Mutating an antibody Fv against ZapA

The target, the cell division protein ZapA from Eubacteriales, poses a problem of mixed chemistry. The site spans strands bearing both positive and negative charges, a glycine turn, and helices and a loop where polar and nonpolar groups lie side by side. Any partner must make up for the water it strips from this varied surface. All structures and binding changes described here come from computation, not experiment.

Target sequence: MCKKNKVIVRIGGREYAVRGTESEEYIHKVAIYVDKKMQELSSKQPPLSISMLAILTAINLADEVIKQKDEIKRLQKELDQLKNTPKAAERERVNVYDIPKKLRR

Starting Fv: VH: QVQLVQSGSEVKKPGASVKVSCKASGYTFTDHSLSWVRQAPGQGLEWMGWIASSSGFAKYGNNLQGRVTVTTDTSTATAYMEVRSLTSDDTAVYYCARGPVPEDDRGDYVWGQGTLVTVSS VL: DVVMTQSPLSLPVTLGQPASISCRSSQSLQYYDGDIQLNWFQQRPGQSPRRLIYKVSNRDSGVPDRFSGSGSGTTFTLKISRVEAEDVGIYYCMQKQRDSDTFGQGTKVEIK

Backbone model:
Amino acid sequence: MCKKNKVIVRIGGREYAVRGTESEEYIHKVAIYVDKKMQELSSKQPPLSISMLAILTAINLADEVIKQKDEIKRLQKELDQLKNTPKAAERERVNVYDIPKKLRR
Amino acid sequence: QVQLVQSGSEVKKPGASVKVSCKASGYTFTDHSLSWVRQAPGQGLEWMGWIASSSGFAKYGNNLQGRVTVTTDTSTATAYMEVRSLTSDDTAVYYCARGPVPEDDRGDYVWGQGTLVTVSS
Amino acid sequence: DVVMTQSPLSLPVTLGQPASISCRSSQSLQYYDGDIQLNWFQQRPGQSPRRLIYKVSNRDSGVPDRFSGSGSGTTFTLKISRVEAEDVGIYYCMQKQRDSDTFGQGTKVEIK
Repeated sequence: MCKKNKVIVRIGGREYAVRGTESEEYIHKVAIYVDKKMQELSSKQPPLSISMLAILTAINLADEVIKQKDEIKRLQKELDQLKNTPKAAERERVNVYDIPKKLRR
Repeated sequence: QVQLVQSGSEVKKPGASVKVSCKASGYTFTDHSLSWVRQAPGQGLEWMGWIASSSGFAKYGNNLQGRVTVTTDTSTATAYMEVRSLTSDDTAVYYCARGPVPEDDRGDYVWGQGTLVTVSS
Repeated sequence: DVVMTQSPLSLPVTLGQPASISCRSSQSLQYYDGDIQLNWFQQRPGQSPRRLIYKVSNRDSGVPDRFSGSGSGTTFTLKISRVEAEDVGIYYCMQKQRDSDTFGQGTKVEIK
């Protein structure tokens, strides 16, 4: 059932044939993201081999993923707390610098 | 063996558009990418963009911002490049070019014969 | 985008003498292992360009050994050890390492 797409992408000045089950558009989006990260790291580091730069890129992407997972957990806890909070004027008005105009309706 | 044959020269008025074709033969079209490069009279080469032949995904040079569209037709092994809103500054020879097989820089690098586009008021 | 600057832009040369063309990038193209996507192209009068050199120093098939490339970082050189009549034309460096591909302005080699 799963047909793998073969997509030519460009990363670090090189073309690669990448296979995957995702859409071609998505595969290009991923490649563009990787290429941008790789170029950013290349400009801020002493010269590295392409292999070392790729490993450094992978490490930085993994760090982003871990941090994003932690932020998702934090946001989910915060959402759960708000859902479990009884309706209380103090919490609902929340030090948000809002005005109750919509409350009047 | 490997050939890129481009469409013939064109004369256009300012404000019109032009579409140049690039017919590929002698290789598996979807295994490669194509670039488009132009050269104004007496001037150097200017990269216009790149397209992955299999997916139709394209990336463009910043200097042409939004006026250029490249496409492919895999059933005919043909790439197309269109420039809209032509001005006299767009008078140039337009080339398509194919680089080597992905992951290998040693293969043939092939250019089309060029298509002269003249924009005259 | 990376700006590629060639010098000289015009290079008259006596047959049999060496020629040297410089290309400088606005940003470093350097990888430690010398894996730099810096190419050289030749355009003979009235013809489409053809690639001479890829990855700084590798000659394409059929390119005479009088052509050589070198360089690292931001500075790259194409040398012709002994110029022949067929070498007349315009020579371009091109990078495809960073951002959009960019060409140098070209160096016109002619016999004086």

Numbering is sequential along each chain and follows no antibody scheme. Antibody residues are labelled heavy-chain or light-chain, and all others belong to ZapA. The starting design, which cannot be placed reliably on the target, is the first running best.

1. Light-chain D33V/Q97L is predicted to bind better and becomes the running best. A definite pose emerges. In CDR-L1, light-chain Val33 rests against Pro47, Leu48 and Ser49, pairing its backbone with that of Leu48. In CDR-L3, light-chain Leu97 lies on Gly12 and hydrogen-bonds through its backbone to Gln39. Nonpolar side chains are probably easier to bury here, though neither mutation can be credited alone.

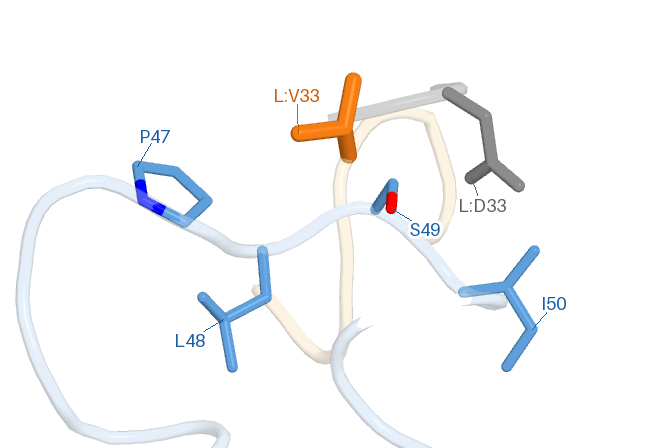
Light-chain D33V beside target Pro47, Leu48, Ser49 and Ile50, with the old side chain gray, the new one orange and target residues blue. The close-ups each come from a single predicted structure, whose polar contacts are dashed; the discussion ignores those that don't recur across predictions.

2. Heavy-chain H32M/light-chain Q37W is predicted to bind worse than the running best. Heavy-chain His32 only grazes Ile8, as light-chain Gln37 does Gly12 and Arg14, yet replacing them leaves the pose uncertain. Such faint contacts explain little, although tryptophan may be too bulky for the space.

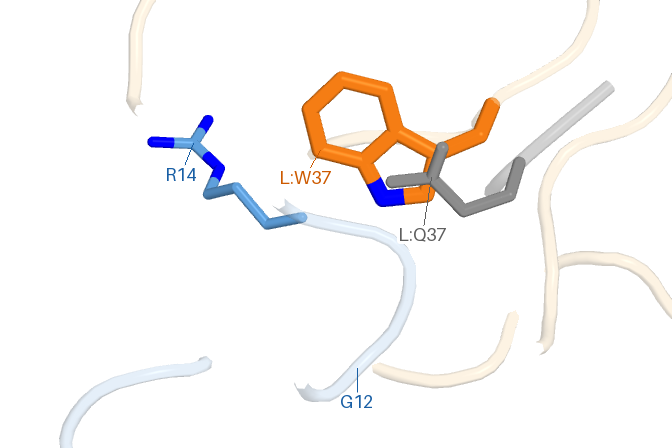
Light-chain Q37W near target Gly12 and Arg14.

3. With light-chain Y31I, predicted binding is worse. The tyrosine in CDR-L1 lies across Gly12, Met38, Ser42 and Leu53, linking the glycine turn to the helices. Isoleucine gives no dependable pose, which suggests that a shorter, branched side chain cannot cover the surface that the flat ring does.

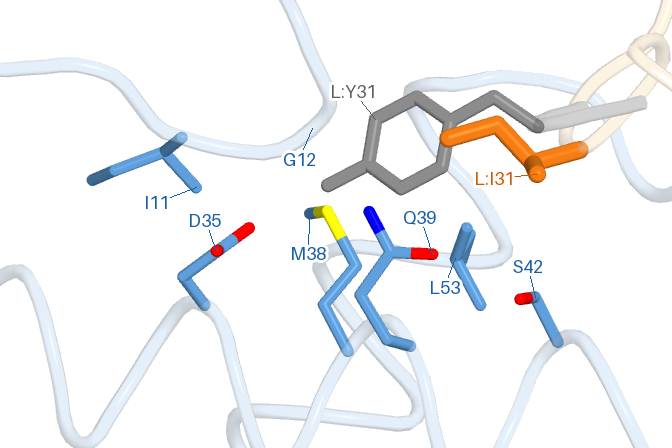
Light-chain Y31I among target Gly12, Met38, Gln39, Ser42 and Leu53.

4. Heavy-chain D105E is predicted to bind better and is carried forward. The aspartate in CDR-H3 already forms a salt bridge with Arg14. Glutamate keeps it and also lies against the arginine, probably thanks to its extra methylene. Nearby, heavy-chain Pro100 meets Glu15 and heavy-chain Pro102 moves from Glu15 to Ala17, while light-chain Lys96 loses a hydrogen bond to the Gly13 backbone.

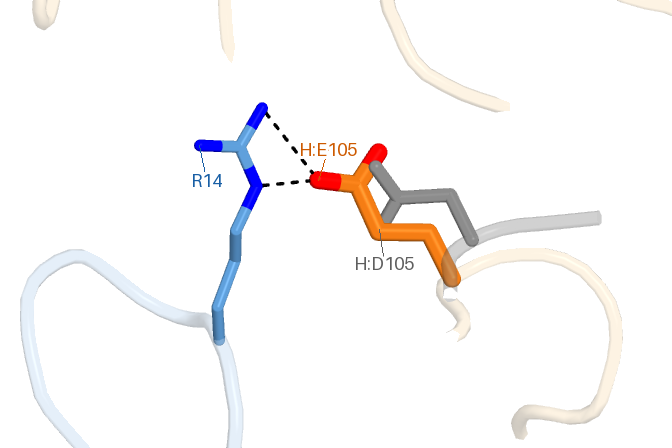
Heavy-chain D105E next to target Arg14.

5. Light-chain K96R gives worse predicted binding. The lysine in CDR-L3 rests on Arg10 and Gly13. Arginine gains a salt bridge with Glu15 but brings its positive charge close to Arg10. Heavy-chain Trp50 and Pro100 also lose Glu15, and heavy-chain Pro102 loses Ala17. In this setting, the new ion pair apparently does not cover those costs.

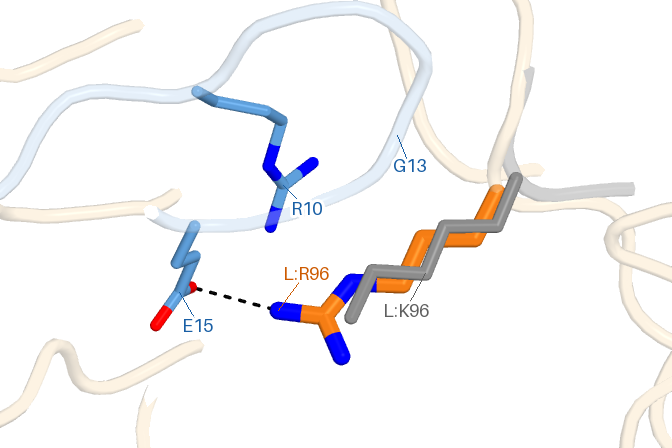
Light-chain K96R with target Arg10, Gly13 and Glu15.

6. Heavy-chain E103Y is predicted to bind worse. The glutamate in CDR-H3 lies on Tyr16 and makes a backbone-to-backbone hydrogen bond with Glu15, whereas tyrosine finds no lasting contact. The neighbouring contacts lost in variant 5 go too, although heavy-chain Pro102 regains Glu15 and light-chain Lys96 its bond to Gly13. The loop seems to shift without putting the new ring to use.

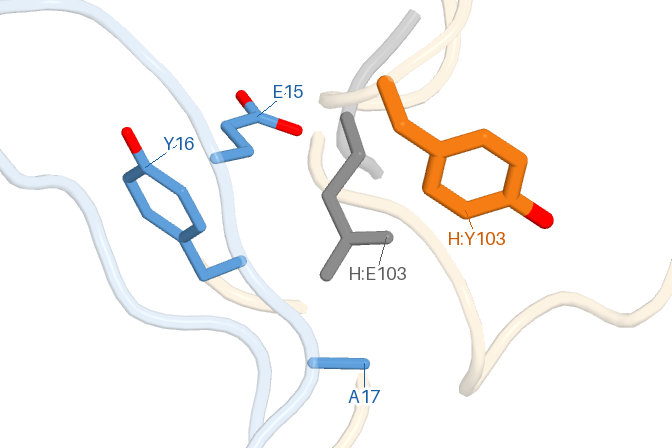
Heavy-chain E103Y near target Glu15, Tyr16 and Ala17.

7. For light-chain Y32S/V33N, the model predicts far worse binding. Light-chain Tyr32 hydrogen-bonds to Arg14 and lies against it, Ile50 and Leu53, while light-chain Val33 holds the Pro47 to Ser49 loop. With both replaced, no reliable pose remains. A polar amide may suit that loop poorly, but the pair does not separate this from the loss of the ring.

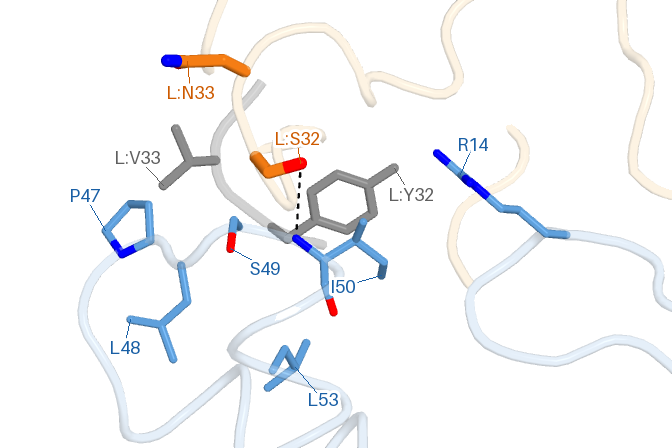
Light-chain Y32S/V33N with target Arg14, Pro47, Leu48, Ser49, Ile50 and Leu53.

8. Heavy-chain F57G/light-chain Y31L is predicted to bind far worse, and its placement is uncertain. Glycine removes the CDR-H2 ring that covers His28 and Ile32, and leucine replaces the ring over Gly12, Met38, Ser42 and Leu53. The result agrees with variant 3 in favoring light-chain Tyr31, but the phenylalanine's share is unknown.

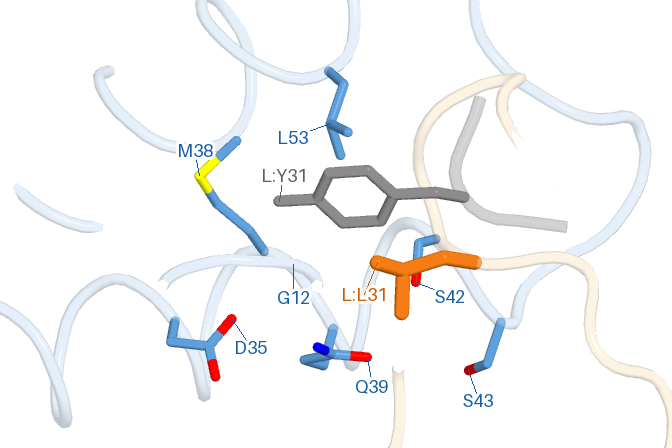
Light-chain Y31L, laid onto the earlier design's pose, near target Gly12, Met38, Ser42 and Leu53.

9. Predicted binding is far worse with heavy-chain S55G/light-chain L97I. Heavy-chain Ser55 touches Glu24 and hydrogen-bonds to His28, while glycine merely brushes Glu24. Light-chain Ile97 keeps the backbone bond to Gln39 but loses leucine's packing on Gly12 and Gln39, perhaps because it branches nearer the backbone. Light-chain Tyr31 picks up Gln39, but heavy-chain Glu105 loses its salt bridge with Arg14, and heavy-chain Pro100 and Pro102 leave Glu15 and Ala17.

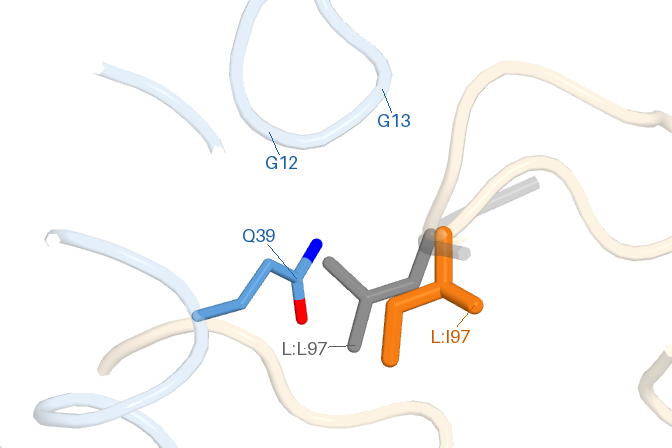
Light-chain L97I beside target Gly12, Gly13 and Gln39.

10. Light-chain Y32S/K55D is predicted to bind better and becomes the running best. In CDR-L2, light-chain Lys55 holds a positive charge near Arg14, and aspartate turns that repulsion into a salt bridge. Light-chain Ser32 keeps only Ile50 of the tyrosine's partners, but light-chain Tyr31 gains Ile50 and a backbone hydrogen bond to Ser42, while heavy-chain Pro102 returns to Glu15. The charge reversal is a plausible cause, though not isolated. The serine is evidently tolerated here, which casts suspicion on the asparagine in variant 7.

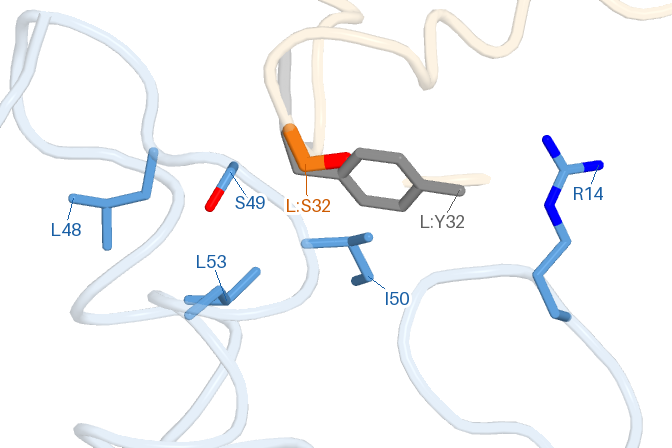
Light-chain Y32S near target Arg14, Ile50 and Leu53.

11. Heavy-chain A52M/light-chain V33L is predicted to bind worse. In CDR-H2, alanine touches only Ile8, while methionine also reaches Val9, Arg10, Glu15 and His28. Light-chain Leu33 keeps the same loop contacts as valine. The contacts do not explain the decline, although methionine could be crowding charged groups.

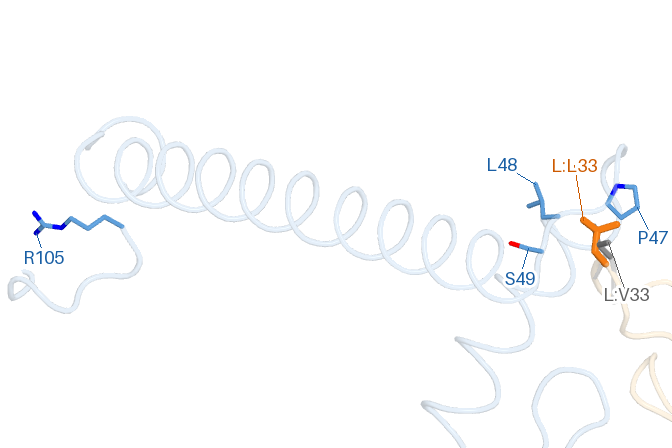
Light-chain V33L against target Pro47, Leu48 and Ser49.

12. With heavy-chain G99W/light-chain K96R, predicted binding is better, and both mutations are kept. Heavy-chain Trp99 just reaches Glu15, where glycine made no stable contact. Light-chain Lys96, by now bonded to the Gly13 backbone and close to the like charge of Arg14, gives way to an arginine that pairs with Glu15 and sits near Arg10. Heavy-chain Pro102 loses Ile8, and heavy-chain Glu103 loses Glu15 and Tyr16. Since the same arginine fared worse in variant 5, the difference presumably lies in the tryptophan or the mutations from variant 10.

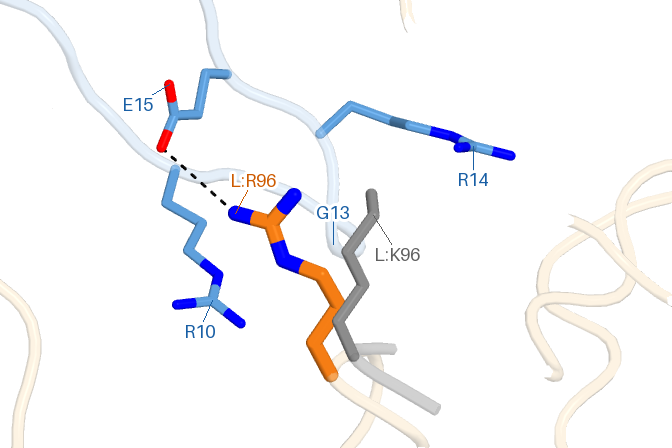
Light-chain K96R among target Arg10, Gly13, Arg14 and Glu15.

13. Heavy-chain V101I/P102A is predicted to bind far worse. Isoleucine skims Glu15, where valine had no persistent partner. Alanine trades proline's packing on Glu15 for a backbone hydrogen bond to it and contact with Tyr16, while light-chain Tyr31 loses its backbone bond to Ser42. These changes hardly account for so large a drop. Proline may help by stiffening CDR-H3.

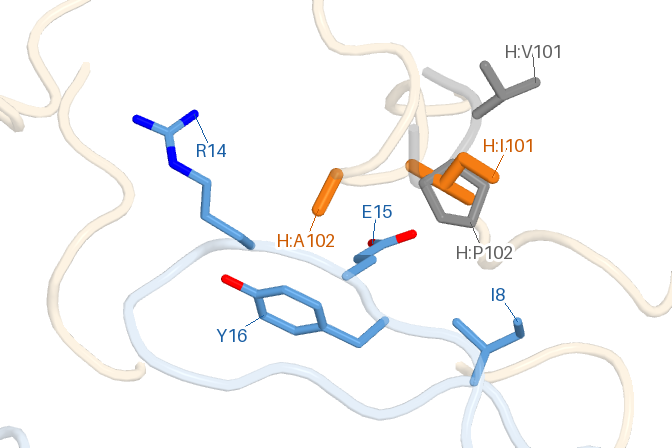
Heavy-chain V101I/P102A near target Ile8, Arg14, Glu15 and Tyr16.

14. Far worse binding is predicted for heavy-chain S33G/P102A. In CDR-H1, serine hydrogen-bonds to Glu15, and glycine does so through its backbone instead. Heavy-chain Ala102 bonds to the Glu15 backbone and touches Arg14 and Tyr16, and heavy-chain Trp50 gains Glu15, but the bond from light-chain Tyr31 to Ser42 again disappears. Losing the proline is the change shared with variant 13, making it a likely but unproven cause.

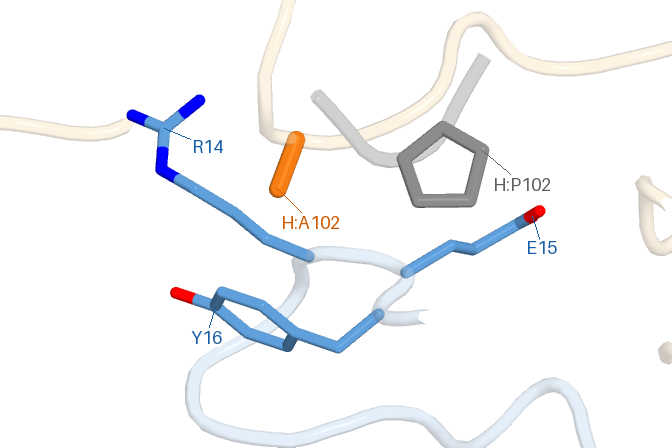
Heavy-chain P102A, with the old binder laid onto the new pose, beside target Arg14, Glu15 and Tyr16.

15. Heavy-chain S33L/light-chain S32D is predicted to bind far worse and has no settled pose. Leucine lacks the hydroxyl that heavy-chain Ser33 offers Glu15, and aspartate puts a charge where light-chain Ser32 meets nonpolar Ile50. Either mismatch could be responsible.

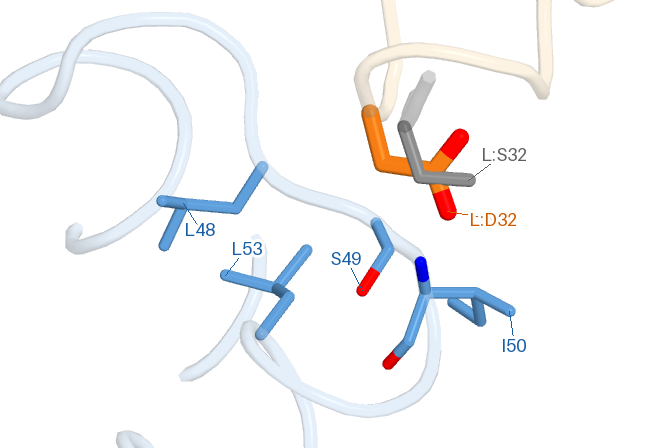
Light-chain S32D near target Leu48, Ser49, Ile50 and Leu53.

16. For light-chain L97F/D101S, predicted binding is far worse, and the model cannot place the antibody with confidence. Phenylalanine may be too large for leucine's spot on Gly12. Serine removes the salt bridge from light-chain Asp101 to Arg10, which may matter more with light-chain Arg96 close by.

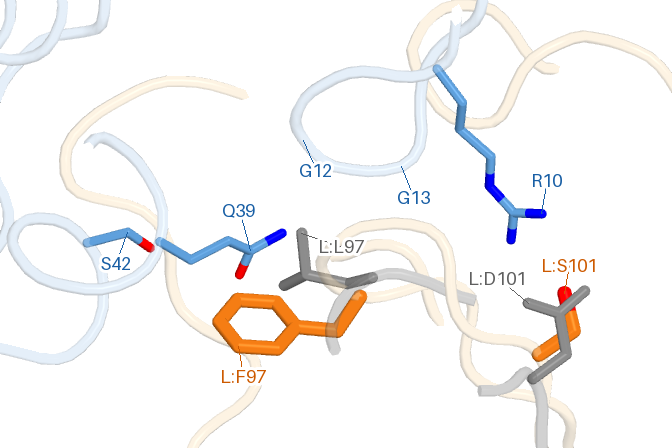
Light-chain L97F/D101S, laid onto the earlier design's pose, with target Arg10, Gly12 and Gln39.

17. Light-chain V33D/D55K is predicted to bind far worse. It restores both starting residues, and the pose is again uncertain. A carboxylate replaces the valine on the Pro47 to Ser49 loop, and lysine replaces an acidic partner of Arg14. This supports the readings of variants 1 and 10 without ranking the two positions.

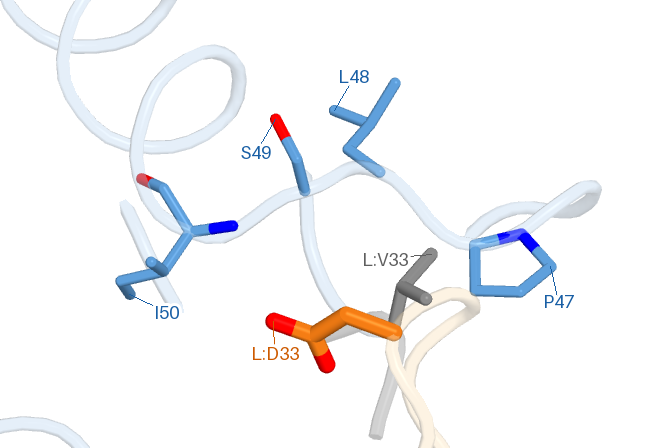
Light-chain V33D, laid onto the earlier design's pose, by target Pro47, Leu48, Ser49 and Ile50.

The best design overall is variant 12, carrying heavy-chain G99W/D105E and light-chain Y32S/D33V/K55D/K96R/Q97L. It is predicted to bind far better than the start, with moderate confidence in the modelled interface.

Final Fv: VH: QVQLVQSGSEVKKPGASVKVSCKASGYTFTDHSLSWVRQAPGQGLEWMGWIASSSGFAKYGNNLQGRVTVTTDTSTATAYMEVRSLTSDDTAVYYCARWPVPEDERGDYVWGQGTLVTVSS VL: DVVMTQSPLSLPVTLGQPASISCRSSQSLQYSVGDIQLNWFQQRPGQSPRRLIYDVSNRDSGVPDRFSGSGSGTTFTLKISRVEAEDVGIYYCMQRLRDSDTFGQGTKVEIK

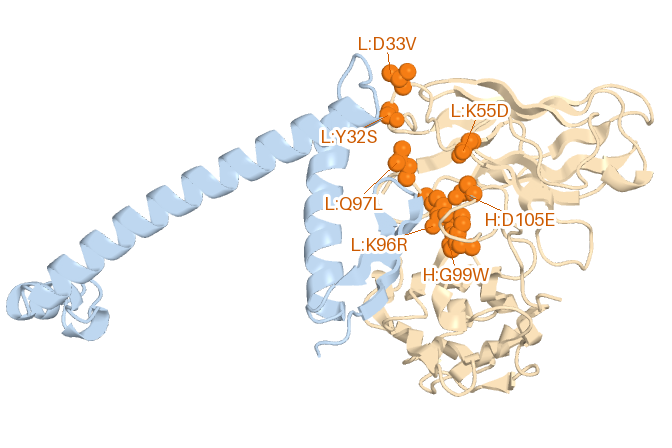
The final complex, with the target pale blue, the antibody pale orange and side chains that differ from the start as orange spheres.

On the target's strands, the predictions favor matched charges. Arg14 is met by heavy-chain Glu105 and light-chain Asp35 and Asp55, Arg10 by light-chain Asp101, and Lys6 by heavy-chain Asp31. Glu15 takes a hydrogen bond from heavy-chain Ser33, packing from heavy-chain Pro102 and a salt bridge from light-chain Arg96, whose value depends on its surroundings.

Over the turn, helices and loop, they favor uncharged side chains of the right shape: an aromatic ring at light-chain 31, a compact nonpolar residue at light-chain 33, and leucine at light-chain 97. Heavy-chain Ser55 and Phe57 cover the helix bearing His28, and light-chain Arg98 hydrogen-bonds to Gln39 and Ser42.

The predictions argue against lysine at light-chain 55 facing Arg14, polar or acidic side chains at light-chain 33, aliphatic replacements for light-chain Tyr31, and giving up heavy-chain Pro102. Most of these lessons rest on paired mutations and remain inferences, and added contacts alone are no guarantee of better predicted binding.